Student: What is the target, and where does the binder sit?

Tutor: The target is mitochondrial palmitoyl-protein thioesterase ABHD10 from Ciona, possibly just one domain of it. The binder, a nanobody, covers a site made mostly of loops, with some helical residues.

Student: The target sequence is: MNGLKYLRRPEKPSLAYIKTEGKSQPGIMFLPGFMSTMNGQKALALEQFSKKSGCSYVRFDYSGTAESTSEGYIYKIKDWVHDGIDVFNELTTGPQVLVGSSMGAFIMLHIAKRFPERVLGMVGIAPSFSFLQYMHNVQRIYNDDTASSREGFGESTRSM

The starting nanobody is: EVQLVESGGGVVQPGGSLRLSCAASGSVSSNNVMAWYRQAPGKQRELVALIFSDGSSNSADSVKGRFTISRVNAKDTVYLQMNSLRPEDTALYYCYMINFRGPYFQPYWGQGTLVTVSS

Here is the predicted structure of the unmutated complex.
């Protein structure tokens, strides 16, 4: 894999990433949508733009997805926000424009809240059905869990 | 622990069709997402299509209109119908599943099935 690297994190899964070096400001960080990868069509188009523009660019896979998987790990969906923050903090410097696709747009907002002086702009690509379907499933899981004792994943002792 | 077994790969001429299948076995949760990814020679894996346990689905733009993902929950099996195949569709096709358990999930990968589109 050309350019594939791993961000190792204490007591967290490693994150696969690819960085394009550049000196023009601002740099660009891409946040993939649900189940998409750092090698999706949008992510690769931005890579070509960053090379032509001379700005730095980083793309990555969230923990538990694509190249960011490890045998035996049990992942948490909420950790994807932390993955985005870790990539921003560890793999970018200076001012950034964040580009978030679908679910990535949600995560982008969390990064901007934490680093308001470094995030110069945000581009949200229209949510795909994947993000909306994911949120629907998560909401269903949480609704089931608040009404029952823990027996298993989304399958409580409640009659529903 | 879930095992995924793909089948249906092969060699086909441009414009042809193939149907891939992937059977999941083991502790499959009722809330899961199944998907197909592909990896062309010298490239990294990319998402092709995904399908939720309720049957809602989506495909990557590059295959929209040509590939259709479907599933049969009683068999824990996902299918990928590939029509109007092109040489750029040549790749190893991987079945993938995310099993959700409350706030946690575990990903599983199949071993891959090779699709070659050549004249």
């Amino acid at each position: 894999m050309n350019g594939l690297k791993y961000l190792r994190r204490p007591e967290k899964p490693s994150l696969a990433y690819i960085k394009t070096e550049g000196k023009s400001q601002p740099g660009i960080m891409f946040l993939p949508g649900f189940m998409s990868t750092m090698n999706g069509q949008k992510a690769l188009a931005l890579e070509q733009f960053s090379k032509k523009s001379g700005c730095s660019y980083v793309r990555f896979d969230y923990s538990g997805t694509a190249e960011s998987t490890s045998e035996g790990y049990i992942y948490k969906i909420k950790d994807w926000v932390h993955d985005g923050i870790d990539v921003f903090n560890e793999l970018t410097t200076g001012p950034q424009v964040l580009v978030g696709s679908s679910m990535g747009a949600f995560i982008m907002l969390h990064i901007a809240k934490r680093f308001p002086e470094r995030v110069l702009g945000m581009v949200g690509i229209a949510p795909s059905f994947s993000f909306l379907q994911y949120m629907h499933n998560v909401q269903r899981i949480y609704n089931d869990d608040t009404a029952s004792s823990r027996e298993g994943f989304g399958e409580s002792t409640r009659s529903m | 622990e879930v095992q995924l077994v793909e089948s249906g790969g092969g060699v086909v001429q441009p414009g042809g069709s193939l149907r891939l299948s992937c059977a999941a076995s083991g502790s499959v949760s009722s809330n899961n997402v199944m998907a197909w990814y592909r990896q062309a020679p010298g490239k990294q894996r990319e998402l092709v299509a995904l399908i939720f346990s309720d049957g809602s689905s989506n495909s990557a733009d590059s295959v929209k209109g040509r590939f259709t993902i479907s599933r049969v929950n009683a068999k824990d099996t996902v299918y990928l119908q590939m029509n109007s195949l092109r040489p750029e569709d040549t790749a190893l096709y991987y079945c993938y599943m995310i099993n959700f358990r409350g706030p946690y999930f575990q990903p599983y990968w199949g071993q891959g099935t090779l699709v070659t589109v050549s004249s």

How do they meet?

Tutor: With each chain numbered sequentially, binder V33, L47, L50, Y96 and I98 gather around target M35. In CDR3, binder F105 lies against target G64, Y75, K76, I77 and W80. All structures and binding changes here are computed, and none is confirmed by measurement.

Student: How does the candidate G102->P/Y104->I fare?

Tutor: Computed binding drops sharply. Binder Y104 originally rests on target I74 and K76, while G102 has no stable contact; the candidate cannot be placed reliably. Stiffening CDR3 or removing the aromatic ring could be responsible.

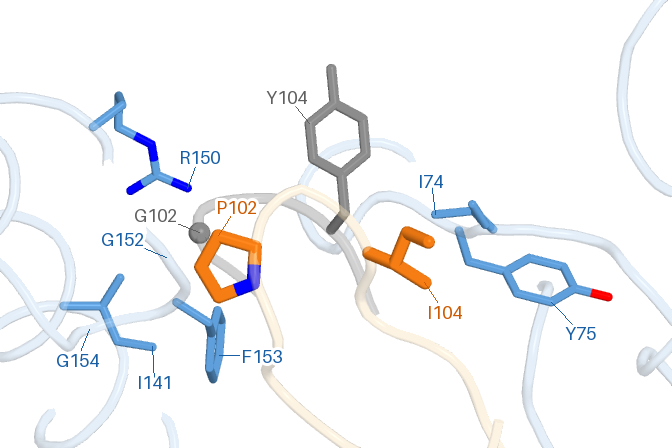
G102->P/Y104->I overlaid on the earlier pose near target I74, Y75 and F153, with old side chains gray, new ones orange and target residues blue. Dashes in these pictures mark polar contacts in a single prediction; some don't hold up in repeat predictions, and the text doesn't count them.

Student: What about S29->P in CDR1?

Tutor: Predicted binding is essentially unchanged. Neither serine nor proline holds a target contact here, so the starting design remains the running best.

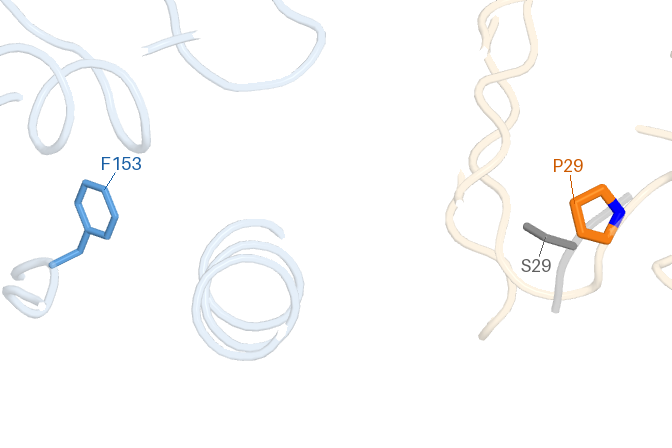
S29->P with target F153.

Student: And D54->S/P103->E?

Tutor: It is about level by the score and is not kept. Binder position 54 engages nothing either way. Binder P103 only grazes the target, whereas E103 forms a salt bridge with target K76. However, the pose shifts, separating binder V33 from target M35 and binder Q44 from target M1, which may offset the new charge pair.

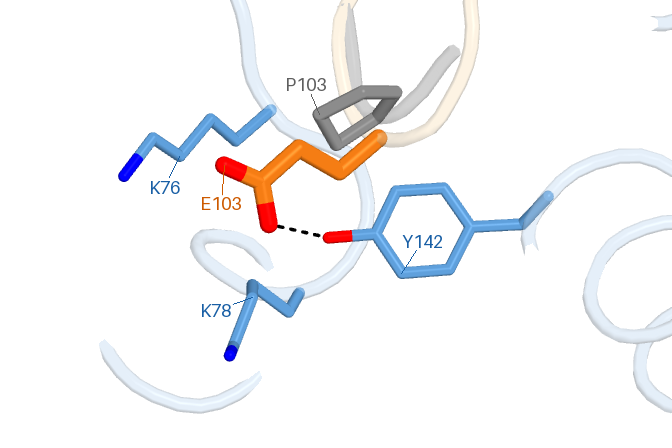
P103->E with target K76, K78 and Y142.

Student: What does N31->M/P107->D do?

Tutor: The calculation strongly disfavors it. In the running best, binder N31 hydrogen-bonds to target R140 and binder P107 leans on target Y75. The candidate has no dependable pose. A carboxylate beside that ring may be costly to desolvate, but either edit could be the cause.

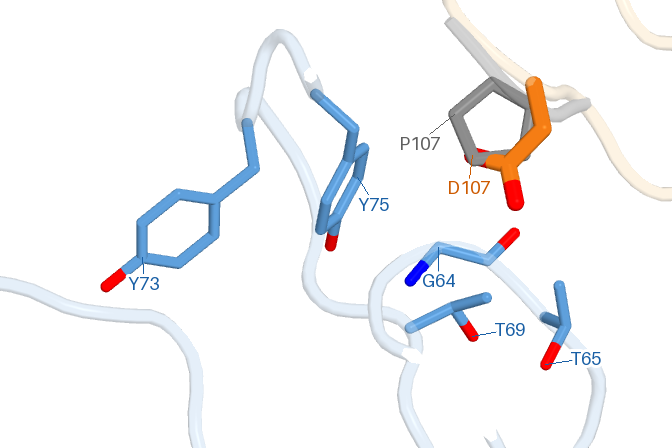
P107->D overlaid on the earlier pose near target G64, T69 and Y75.

Student: How about S53->P in CDR2?

Tutor: Computed binding holds steady, and the edit is left behind. Serine merely brushes target R140 and proline makes no lasting contact, so little seems to be at stake.

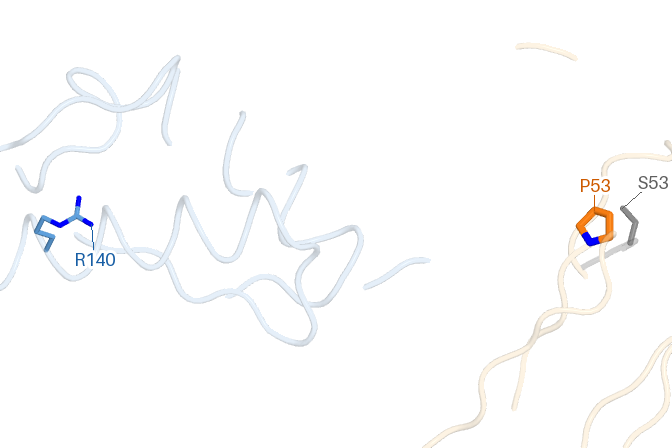
S53->P with target R140.

Student: What happens with L50->K/Q106->R?

Tutor: This candidate is predicted to bind more tightly and becomes the running best. Binder K50 keeps leucine's contact with target M35 and adds a hydrogen bond to the target's F34 backbone; lysine offers both a hydrocarbon stem and a donor tip. Binder R106 retains target I74 and also reaches F153. The pose shifts, bringing binder V33 and F100 against target Y134, and binder I98 against target F34. Neither edit can take the credit alone.

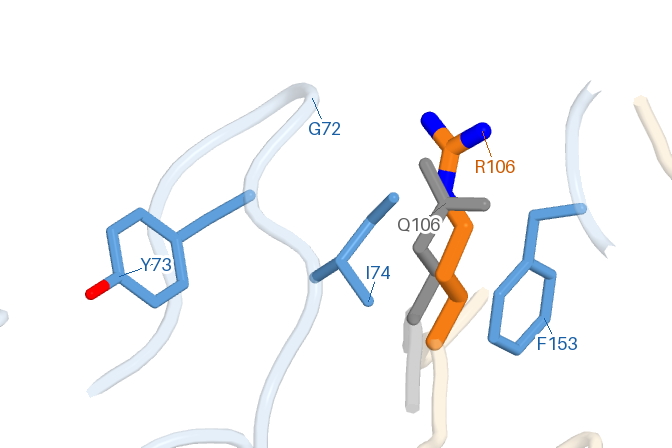
Q106->R with target G72, Y73, I74 and F153.

Student: From there, what about I98->R/P107->F?

Tutor: It is far inferior by the score. Beforehand, binder I98 touches target F34 and M35, and binder P107 fits against target G64, T69 and Y75. Afterward, the binder's placement is uncertain. Charge in a nonpolar patch or excess bulk could explain that.

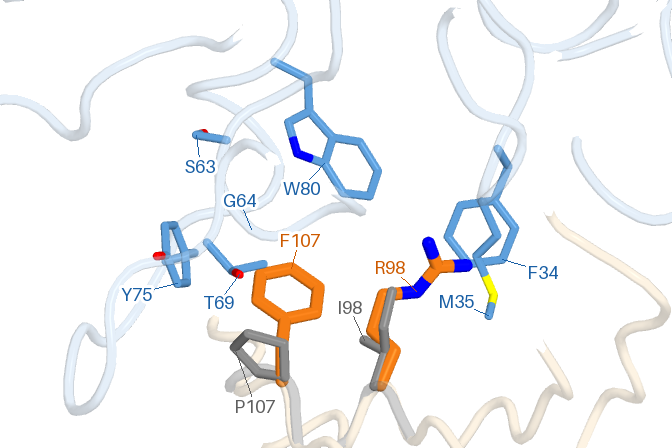
I98->R/P107->F overlaid on the earlier pose near target F34, M35, G64 and Y75.

Student: And P107->V alone?

Tutor: Computed binding goes up greatly, so V107 joins the running best. Valine keeps target G64 and Y75 but drops T69. Binder R45 gains a backbone hydrogen bond to target T37, while contacts with target Y134 and a hydrogen bond to N39 disappear. That exchange hardly explains so large a gain; perhaps valine frees the backbone from proline's constraint while staying compact.

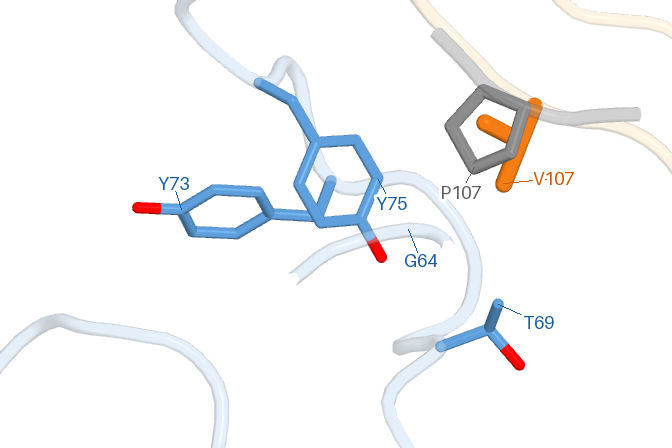
P107->V with target G64, T69, Y73 and Y75.

Student: What comes of I98->F/V107->F?

Tutor: The candidate is predicted to bind much more weakly. Binder I98 sits against target F34 and M35, and binder V107 against target G64 and Y75, but with both replaced, no trustworthy pose emerges. The replacements are still hydrophobic, so size or shape is the likely trouble at one or both sites.

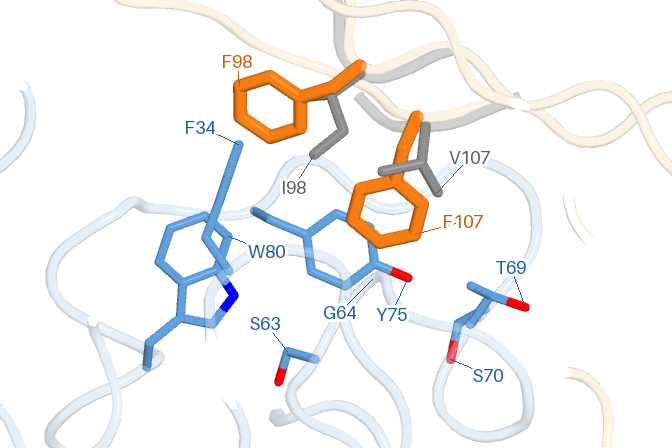
I98->F/V107->F overlaid on the earlier pose near target F34, G64, Y75 and W80.

Student: How does N31->L/K50->V compare?

Tutor: It is heavily disfavored by the calculation. Binder N31 has no regular partner by now, and L31 picks up target I141. Binder V50 still touches target M35 but cannot make lysine's bond to the target's F34 backbone. Binder Y37 also loses its bond to the target's M35 backbone. These polar anchors probably matter, though the edit at 31 may contribute.

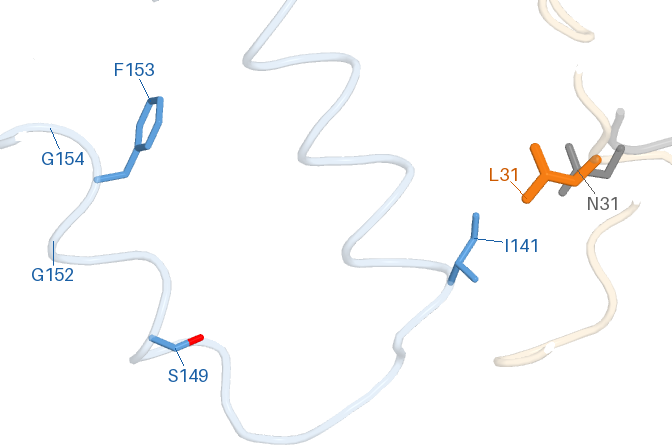
N31->L with target I141, S149 and F153.

Student: What about D54->T/S56->R?

Tutor: It is superior by the score, and both edits are carried forward. Neither CDR2 position has a persistent target contact before or after, although binder E46 now meets target N39. The loop becomes more positive, which might help at a distance, but the contacts do not establish a reason.

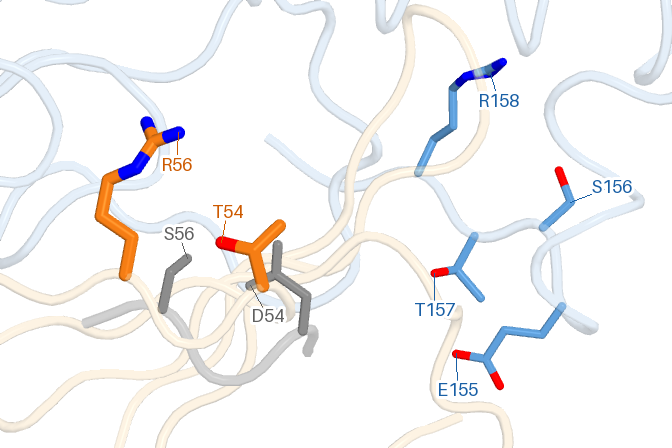
D54->T/S56->R with target E155, S156, T157 and R158.

Student: And Y96->H/Y104->K?

Tutor: Computed binding falls steeply. Binder Y96 presses on target M35 and hydrogen-bonds to the target's G64 backbone; the shorter histidine loses that bond and only skims M35. Binder K104 keeps target I74 but loses K76, possibly through repulsion between like charges. Either tyrosine, or both, could be important.

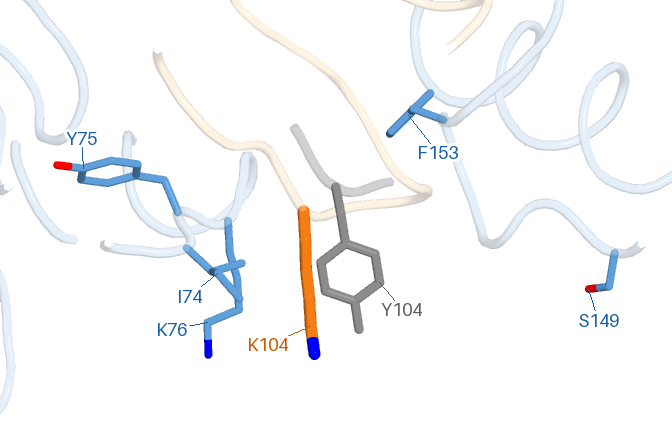
Y104->K with target I74, Y75 and K76.

Student: What is the effect of F100->L/F105->I?

Tutor: Much weaker binding is predicted. Binder position 100 trades target I77 for M135. Binder I105 preserves the backbone hydrogen bond with target Y75 and the packing against Y75, I77 and W80, but loses K76. Binder R106 also releases the target's G72 backbone. Broad rings seem to cover this surface better than smaller aliphatic groups, though the edits are not separated.

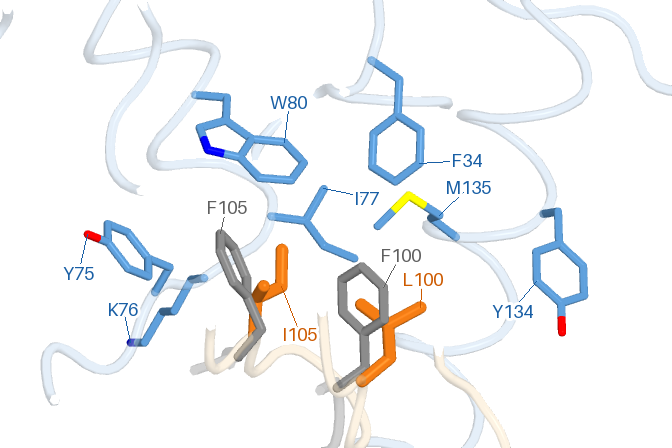
F100->L/F105->I with target Y75, K76, I77, W80 and M135.

Student: How does V107->I do?

Tutor: By the score, it is far inferior. Isoleucine touches target G64 and Y75 just as valine does, yet the pose moves, parting binder E46 from target N39 and binder L47 from target S36. The extra carbon may be too much for a snug space, consistent with the results for both candidates carrying phenylalanine here.

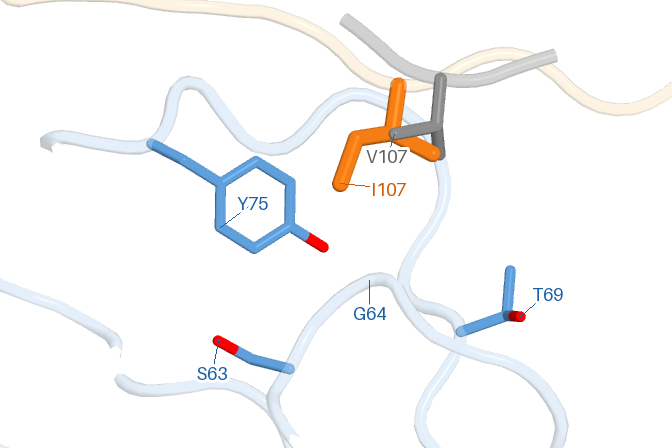
V107->I with target S63, G64, T69 and Y75.

Student: What about R101->W?

Tutor: The calculation shows no real preference, so binder R101 stays. Arginine makes glancing contact with target Y142, while tryptophan settles on target I74 in a shifted pose. Added hydrophobic contact evidently need not improve the prediction.

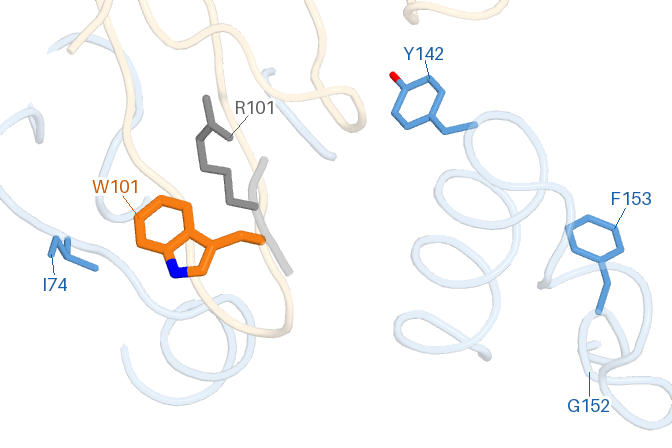
R101->W with target I74, Y142 and F153.

Student: And F105->P?

Tutor: Computed binding goes down by a wide margin. Binder F105 pairs its backbone with target Y75 and spreads over Y75, K76, I77 and W80; the candidate finds no convincing pose. Proline removes both the aromatic ring and the backbone NH, so packing and hydrogen bonding may both suffer.

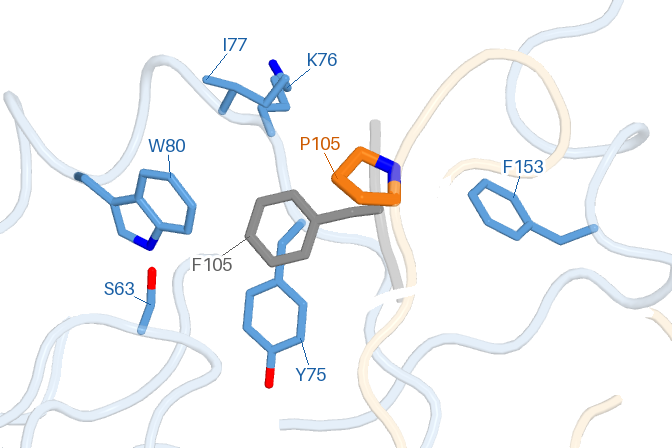
F105->P overlaid on the earlier pose near target Y75, K76, I77 and W80.

Student: Which design is best overall?

Tutor: The one carrying L50->K/D54->T/S56->R/Q106->R/P107->V. It is predicted to bind far more tightly than the start, with a confidently modelled interface.

Its sequence is: EVQLVESGGGVVQPGGSLRLSCAASGSVSSNNVMAWYRQAPGKQRELVAKIFSTGRSNSADSVKGRFTISRVNAKDTVYLQMNSLRPEDTALYYCYMINFRGPYFRVYWGQGTLVTVSS

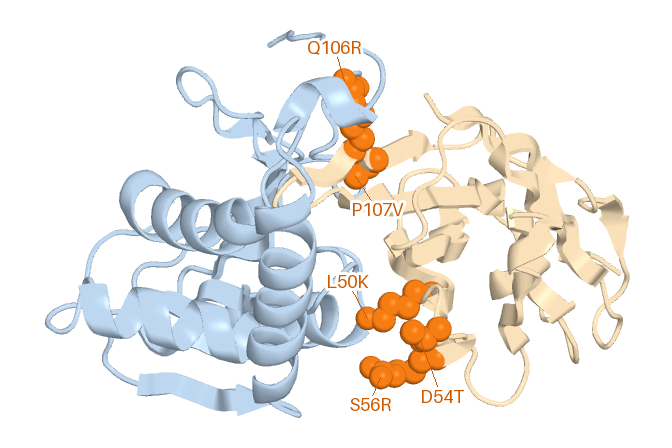
The whole final complex, with the target pale blue, the binder pale orange and side chains that differ from the start as orange spheres.

Student: What does this target want from a binder?

Tutor: Around target F34 and M35, the predictions favor nonpolar packing from binder V33, L47, F52 and I98, plus donors that reach the target backbone: binder K50 to F34, Y37 to M35 and Y96 to G64. Along target I74 to W80, they favor aromatic binder residues F100, Y104 and F105, with the backbone pairing at 105 intact and the long R106 alongside. The framework participates too, with binder R45 forming a salt bridge to target E67.

The clearest single preference is compact valine at binder 107, over proline or isoleucine. T54 and R56 are favored together, without an evident direct contact. The predictions argue against proline at binder 105 and, less certainly because those edits come in pairs, against charge or large rings at 98 and 107, shortening K50, and replacing the CDR3 aromatics that carry the interface.